# Side-chain substitutions in a minibinder against a bacterial HTH merR-type domain-containing protein

Target sequence: MLKLHLEVKRGWVLQKSDEVLVEETRKGNKKSFELLIIKYEKQIFNLIFQFTKDREVVAELAQETFLKAFRALPEFKGKSSFYTWLRRIAINNSINYLHTREHTLDSESSDNKLRNLIDNRFGTPEKNVLMMESSSIIRRAMDSLPDRLRSILIMREFEDMSYEEIAKILECPVGTVRSRLFHARRLLKEKLEPYL

Starting binder sequence: MRRRRRRDDFDDFFDDSDFDDDFSDSRSFRYRLIIALRKFFRKMLKSLKDDFKDVTGEEREDDKEMMKEMLEEFIELLAKLIDKAFKA

Folding the sequences together gives this model.
């Protein structure tokens, strides 16, 4: 099976430290960077998936993340682990995607109208709510949040990022991070109230 | 050594391997759901409490009050979830 083959390759990757693989990559060994991709691709996919549910977009952002990491590797100074550094590239890519998507959607009202029509045609909200699993209740509440508010919850609650780290990625003051997190938590409470 | 708390923290809130023994009752499943939601909100409350420890500076009084209100609201939400488990 393909998964079993990849699991065996992961066993070999775990014998070398990230620092070794990074240094070999800097010296031109592209195979060493492929090992870093194999080691972290699932975690990066899962991280990006928290920001967007479109699997094709997630795959594209993950690919872009590894390409950007490869190109920026000479500038990686080792002040953090490679994985911490890689995650920040992935989060930045996800935030940039969300910002571009929101800007485009705001510019083209006809696309918003078509999206709404599709959602109304194929959705039966009452029946979907009655069939929800326990893990999906929180996920649906999170998915119902505006992207800006959901993203900040992901960064704070799931990525354990400080307010200052989030402010750097969002390119906003720390006070803006605090107010958005306050609104995100309040709205999350409102979305959970029907299940209380 | 790498930090792995992020993934383990989220998935662990919904990993209840002890549920295999008693799936004969839908109320038992709903009760386990509410326990999982309790774990989730406790994690969020702990994160907010840790933020208070990190930002005990001069200009943090307004932030502390806002965070205190948020803690109280989430505690109320947890209480409602527990109450639903007993009524179901």
């Amino acid at each position: 099976m393909l998964k079993l083959h990849l699991e065996v390759k992961r066993g070999w990757v775990l014998q070398k430290s990230d620092e070794v693989l990074v240094e070999e990559t800097r010296k031109g060994n592209k195979k060493s960077f492929e090992l870093l991709i194999i080691k972290y691709e699932k975690q990066i996919f899962n991280l990006i998936f928290q920001f967007t549910k479109d699997r094709e977009v997630v795959a594209e952002l993950a690919q872009e993340t590894f390409l950007k990491a490869f190109r920026a590797l000479p500038e990686f100074k080792g002040k953090s682990s490679f994985y911490t550094w890689l995650r920040r590239i992935a989060i930045n890519n996800s935030i940039n995607y969300l910002h571009t998507r929101e800007h485009t959607l705001d510019s083209e009202s006809s696309d918003n109208k078509l999206r709404n029509l599709i959602d109304n045609r194929f959705g039966t909200p009452e029946k979907n709510v009655l069939m929800m699993e326990s893990s999906s209740i929180i996920r649906r509440a999170m998915d119902s949040l505006p992207d800006r508010l959901r993203s900040i919850l992901i960064m704070r609650e799931f990525e354990d990022m400080s307010y200052e780290e989030i402010a750097k990625i969002l390119e906003c003051p720390v006070g803006t991070v605090r107010s958005r997190l306050f609104h995100a938590r309040r709205l999350l409470k409102e979305k959970l109230e029907p299940y209380l | 050594m790498r930090r792995r708390r992020r993934r383990d923290d989220f998935d662990d809130f919904f990993d209840d391997s002890d549920f295999d023994d008693d799936f004969s009752d839908s109320r038992s499943f709903r009760y386990r759901l509410i326990i999982a939601l309790r774990k989730f909100f406790r994690k969020m409350l702990k994160s907010l409490k840790d933020d208070f420890k990190d930002v005990t500076g001069e200009e943090r009084e307004d932030d502390k009050e806002m965070m205190k209100e948020m803690l109280e609201e989430f505690i109320e939400l947890l209480a409602k979830l527990i109450d639903k488990a007993f009524k179901a």

The target was a bacterial HTH merR-type domain-containing protein, and the sequence shown may be a single domain of it. The site examined was almost entirely helical. It lay mostly between target residues Glu133 and Leu196, with Asn46, Gln50 and Tyr83 nearby, and mixed hydrophobic side chains with charged ones. All structures and binding effects described here were computed, and none was measured.

The binder was an 88-residue minibinder whose starting sequence could not be placed on the target with confidence. Each variant was compared with its parent, the best design up to that point. Substitutions were always in the binder, and target residues are identified as such.

## In and around helix 3

The first variant changed Asp63 to Trp in helix 3. With the parent's placement uncertain, no contacts could be assigned to the aspartate. The variant was predicted to be a weaker binder and was discarded. It also lacked a reliable pose, so no particular contact could explain the cost of exchanging a small acid for a large aromatic ring.

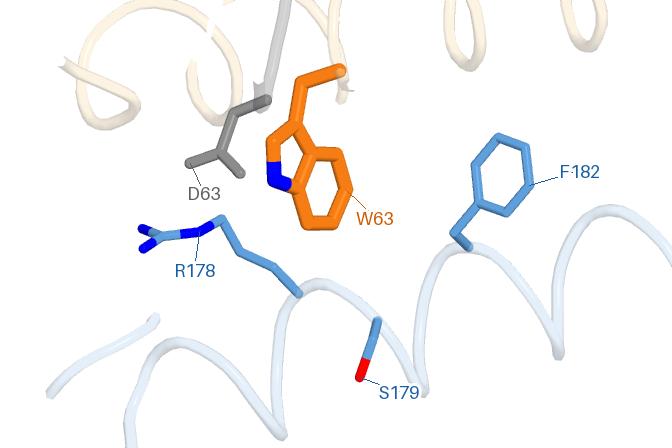
Asp63 to Trp near target Arg178, Ser179 and Phe182, with the old side chain in gray, the new one in orange and target residues in blue, as in all close-ups. Dashes in these pictures mark polar contacts in a single prediction; the text counts only contacts that most of the models share.

Arg60 to Met removed a positive charge from the loop before helix 3, where the arginine's contacts were likewise unknown. Bearing this substitution, the binder was expected to bind less strongly, and the parent was retained. The pose remained unresolved and offered no explanation.

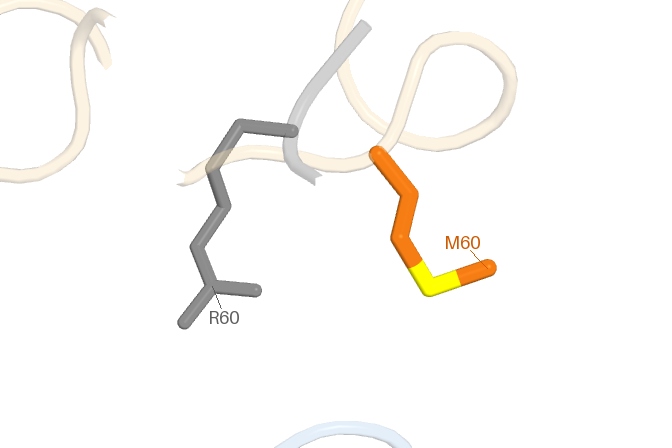
Arg60 to Met, with the old binder laid onto the new pose and no target residue close enough to be drawn.

Phe74 to Tyr added a hydroxyl to a helix 3 ring that had no assignable partner. Incorporating it boosted predicted affinity, and the variant became the parent. The binder now adopted a defined pose, in which Tyr74 formed a hydrogen bond to the backbone of target Arg185. Phenylalanine cannot make this bond, so the hydroxyl probably helped fix the helix in place while the ring preserved the original bulk.

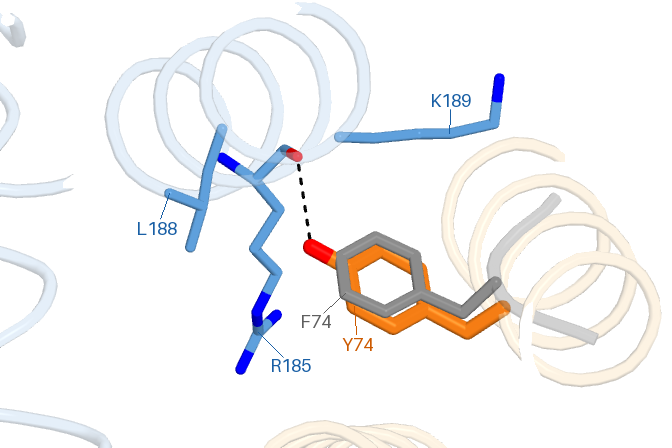
Phe74 to Tyr beside target Arg185, Leu188 and Lys189.

Asp15 to Asn in helix 1 was combined with Glu73 to Asp in helix 3. Asp15 had grazed target Ser135, while Glu73 had formed a salt bridge with target Arg186 and packed against target Lys189. For this pair, the computed verdict was neutral, and neither substitution was adopted. Asn15 had no persistent contact, and the shorter Asp73 kept the packing but lost the salt bridge. That bridge may have contributed little, although opposing effects of the two substitutions could not be excluded.

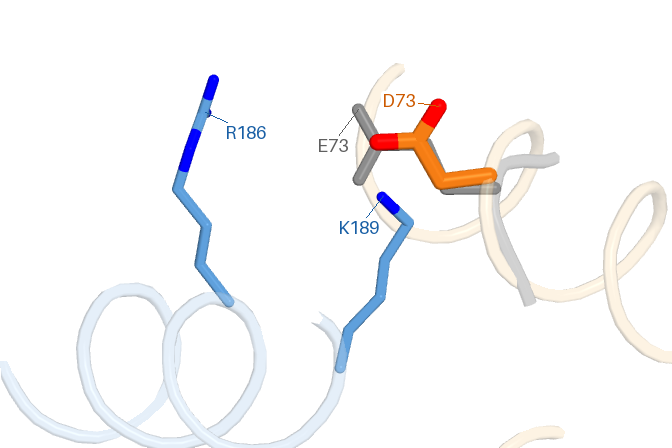
Glu73 to Asp beside target Arg186 and Lys189.

Met66 to Tyr altered a helix 3 residue that had rested against target Phe182. The variant was predicted to bind far less avidly than the parent and was rejected. The binder no longer had a dependable pose. Flexible methionine can mold itself to an aromatic neighbor, and the wider, rigid tyrosine probably did not fit the same space.

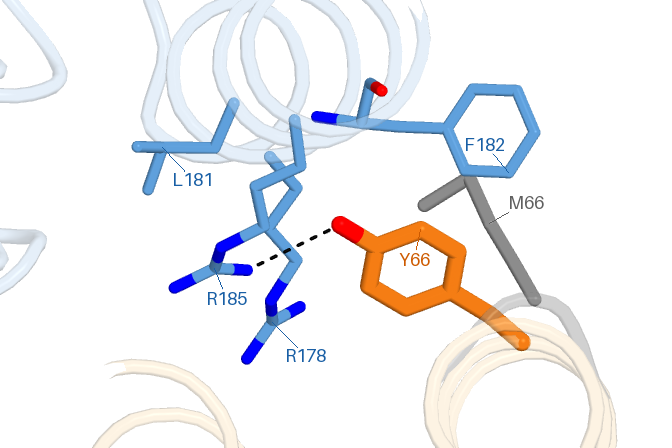
Met66 to Tyr among target Arg178, Leu181, Phe182 and Arg185.

Met67 to Leu changed the adjacent residue, which had only brushed target Tyr163 and Arg178. This variant was modelled as a weaker binder than its parent and was set aside. Its placement, too, became uncertain. Because both side chains are hydrophobic, the difference may have lain in shape, with branched leucine lacking methionine's reach and flexibility.

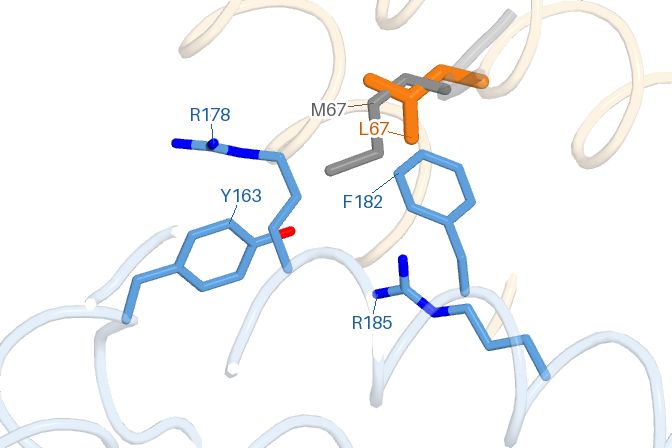
Met67 to Leu among target Tyr163, Arg178, Phe182 and Arg185.

## The two flanks of helix 2

Asp15 to Asn was next paired with Phe19 to Leu, in the loop after helix 1. Asp15 had lightly touched target Ser135, and Phe19 had no lasting contact. Bearing both substitutions, the binder was predicted to bind more strongly, and both were carried forward.

Asn15 made no stable contact and Leu19 only grazed target Ser134, but the pose shifted. In helix 2, Phe29 now packed against target Ile137, and Leu33 and Leu37 against target Tyr195. The gain plausibly came from this hydrophobic packing away from the substituted positions. Neither substitution was tested alone, so neither could be given the credit.

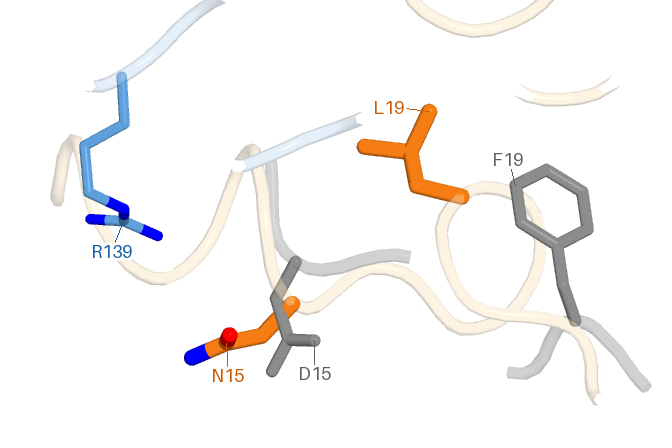
Phe19 to Leu and Asp15 to Asn, with target Arg139 drawn and the old binder laid onto the new pose.

Lys46 to Ser shortened a helix 2 residue that had not consistently touched the target. Incorporating it reduced predicted affinity, and it was dropped. Ser46 made no lasting contact either. Elsewhere, Glu73 gained packing against target Lys189, but Phe29, Leu33 and Leu37 lost theirs against target Ile137, Tyr195 and Leu192, respectively. Serine favors helices less than lysine does and may have unsettled the helix carrying those side chains.

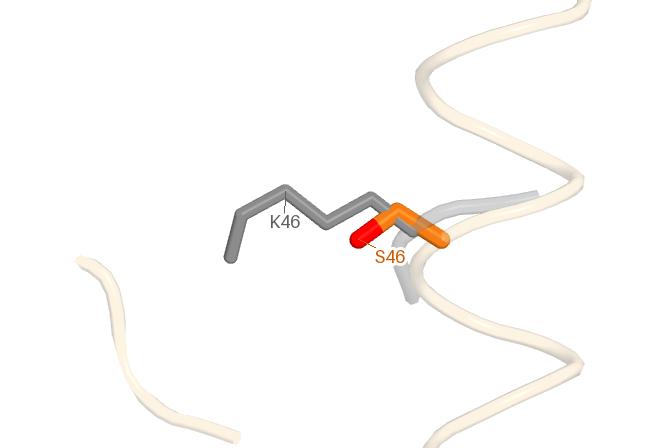
Lys46 to Ser, with no target residue close enough to be drawn.

## The surface around target Arg178

Arg60 to Asn revisited the loop before helix 3, where the arginine had no regular partner in the parent's pose. The predicted effect on binding was favorable, and the variant became the parent. Asn60 formed a hydrogen bond with target Arg178, while the salt bridge from binder Glu59 to that residue disappeared. An amide oxygen is well suited to accept a hydrogen bond from arginine. Removing the positive charge was probably not sufficient by itself, since methionine had done that without benefit, albeit in an earlier parent.

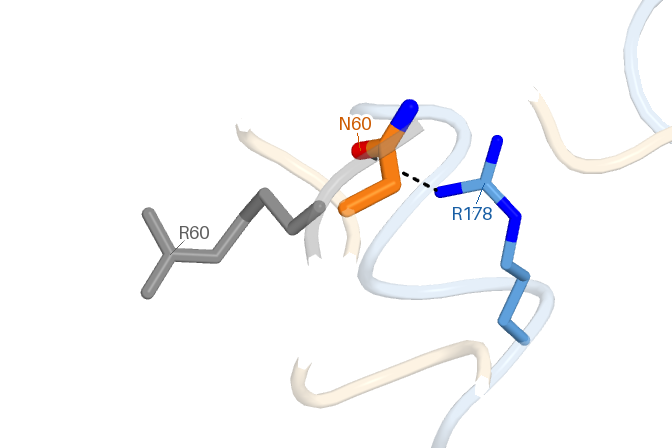
Arg60 to Asn beside target Arg178.

Asp63 to Asn neutralized a residue that had both packed against target Arg178 and formed a salt bridge with it. The variant was expected to bind less avidly than the parent and was not kept. Asn63 made no persistent contact, the hydrogen bond from Asn60 was lost, and distant Phe10 no longer packed against target Ile154. Since asparagine and aspartate are nearly the same size, the negative charge was the likely requirement. This also fitted the earlier result with uncharged tryptophan.

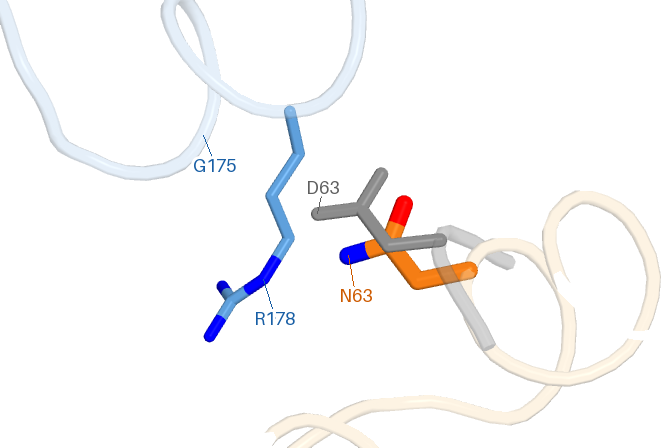
Asp63 to Asn near target Gly175 and Arg178.

## Along helix 2

Lys43 to Tyr replaced a residue that had formed a hydrogen bond to the backbone of target Glu157 and packed against target Glu157 and Phe158. The variant was predicted to be a much weaker binder and was rejected.

Tyr43 retained these local contacts, but the pose shifted. Phe10 lost its packing against target Met142 and Ile154, and Asp11 lost its salt bridge with target Arg139. Asp51 came close to the like-charged target Glu157, and a new salt bridge between Glu73 and target Lys189 did not compensate. The ring probably displaced the binder, and losing a positive charge beside an acidic target residue may have added to the cost.

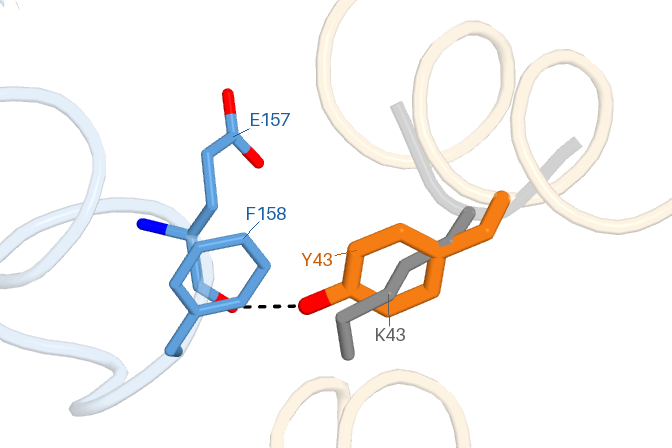
Lys43 to Tyr beside target Glu157 and Phe158.

Arg32 to Met changed a residue that had made only glancing contact with target Ser134. Bearing this substitution, the binder was computed to bind far less strongly, and the parent stood. Met32 packed against target Met131, so the contacts did not explain the loss. The arginine's charge may have mattered near target Glu133 or within the binder, but no such salt bridge with the target was seen.

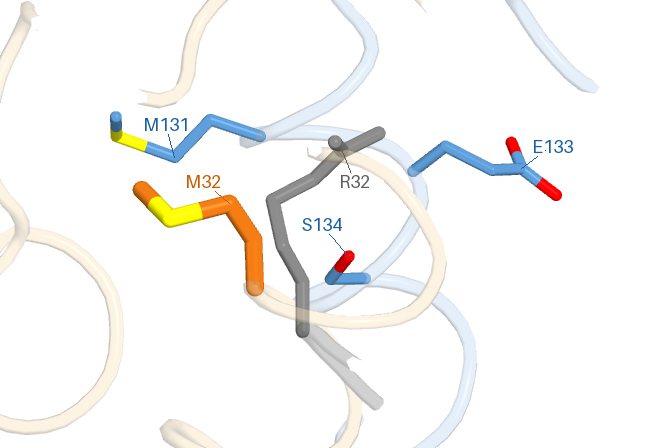
Arg32 to Met near target Met131, Glu133 and Ser134.

Ile34 to Leu exchanged one isomer for another at a position with no sustained target contact. Incorporating it raised predicted affinity, and it was carried forward. Leu34 did not engage the target either, leaving the gain unexplained by contacts. Leucine suits helices better than β-branched isoleucine does and may have steadied helix 2 or improved the binder's internal packing.

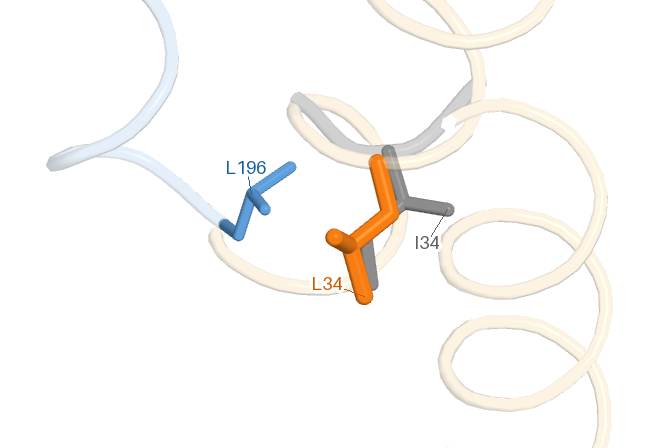
Ile34 to Leu, with target Leu196 drawn.

## Helix 1, its adjoining loop and helix 3

Asp18 to Thr removed a charge from the loop after helix 1, where the aspartate had no stable target partner. The computed verdict was neutral, and the parent was retained. Thr18 also stayed clear of the target, consistent with a position that contributed little to the interface.

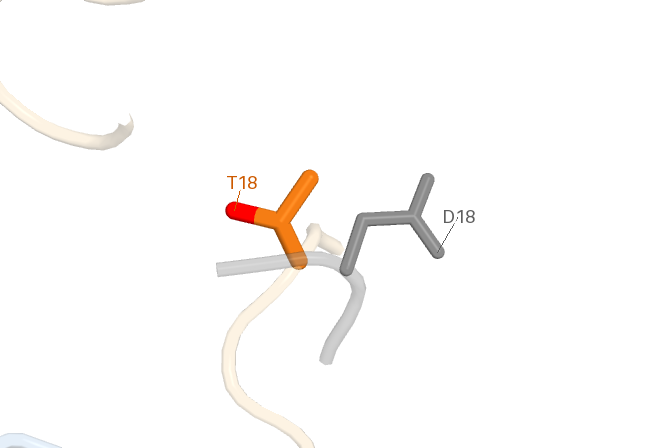
Asp18 to Thr, with no target residue close enough to be drawn.

Asp11 to Glu in helix 1 was combined with Leu81 to Ile in helix 3. Asp11 had formed a hydrogen bond with target Asn46 and a salt bridge with target Arg139, and Leu81 had packed against target Leu196. The variant was predicted to bind more avidly and became the parent.

Glu11 kept the salt bridge, packed against target Asn46 and formed a hydrogen bond with target Gln50, while Ile81 remained against target Leu196. Leu77 gained packing against target Glu193, whereas Leu37 and Phe41 lost theirs against target Tyr195 and Lys189, respectively. The longer reach of glutamate may have helped, but the two substitutions were not separated.

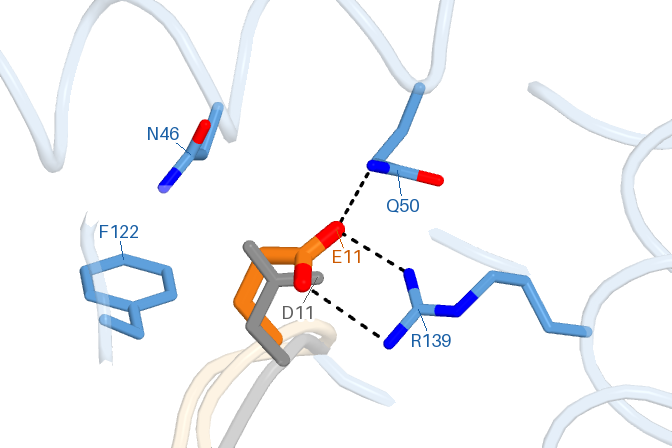
Asp11 to Glu among target Asn46, Gln50, Phe122 and Arg139.

Glu76 to Asp shortened a helix 3 residue that had no lasting contact with the target. The variant was predicted to be about as effective a binder as its parent and was not adopted. Asp76 likewise found no partner, and the conserved charge away from the interface probably left little to change.

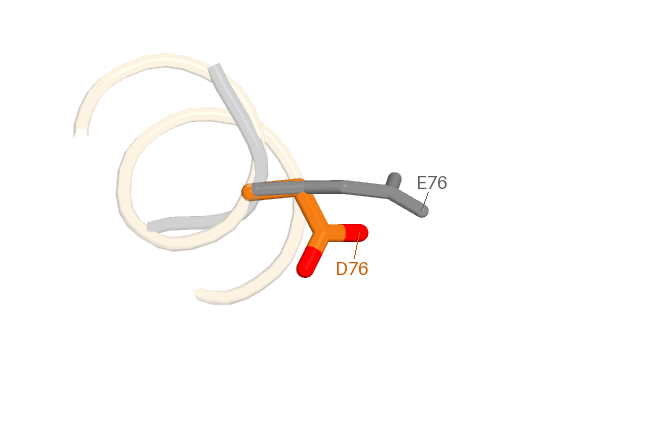
Glu76 to Asp, with no target residue close enough to be drawn.

## The whole interface

The best design carried Asp11 to Glu, Asp15 to Asn, Phe19 to Leu, Ile34 to Leu, Arg60 to Asn, Phe74 to Tyr and Leu81 to Ile. It was predicted to bind far better than the starting design, and its interface was modelled with confidence.

Final binder sequence: MRRRRRRDDFEDFFNDSDLDDDFSDSRSFRYRLLIALRKFFRKMLKSLKDDFKDVTGEENEDDKEMMKEMLEEYIELLAKIIDKAFKA

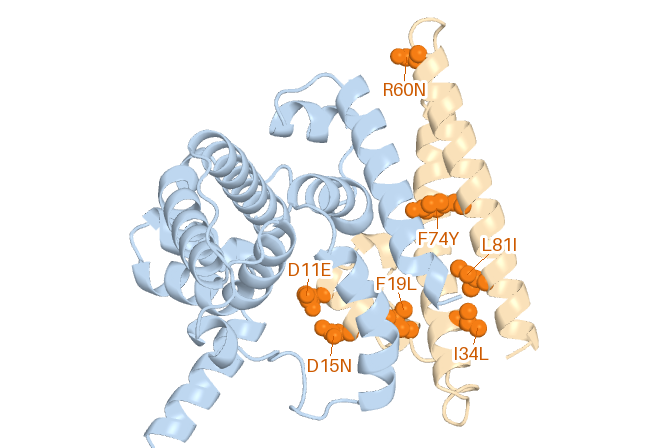
The whole final complex, with the target in pale blue, the binder in pale orange and side chains that differ from the start as orange spheres.

The predictions favored hydrophobic packing from all three binder helices. Phe10, Phe13 and Phe14 together covered target Ile138, Met142, Ile154 and Phe158. Phe29, Leu33, Leu37, Phe40 and Phe41 lay along target Ile137, Ile138, Leu188 and Leu192, and Leu77 and Ile81 met target Leu196. These positions were mostly untested, so their roles were inferred from the model. Near target Phe182 and Tyr163, flexible methionines were preferred at binder positions 66 and 67.

Around this packing, the predictions favored specific polar partners. These were tyrosine at position 74 for the backbone of target Arg185, asparagine at 60 and aspartate at 63 for target Arg178, and lysine at 43 beside target Glu157. The best design also placed acids at position 11, facing target Arg139, and at 51, facing target Arg156 and Arg185. Away from direct contact, leucine was preferred at 34, while positions 18 and 76 tolerated the substitutions tried.

The predictions argued against tyrosine at 43 or 66, leucine at 67, methionine at 60 and removal of the charge at 63. They also disfavored methionine in place of Arg32 and serine in place of Lys46, even though both original residues had little or no contact with the target.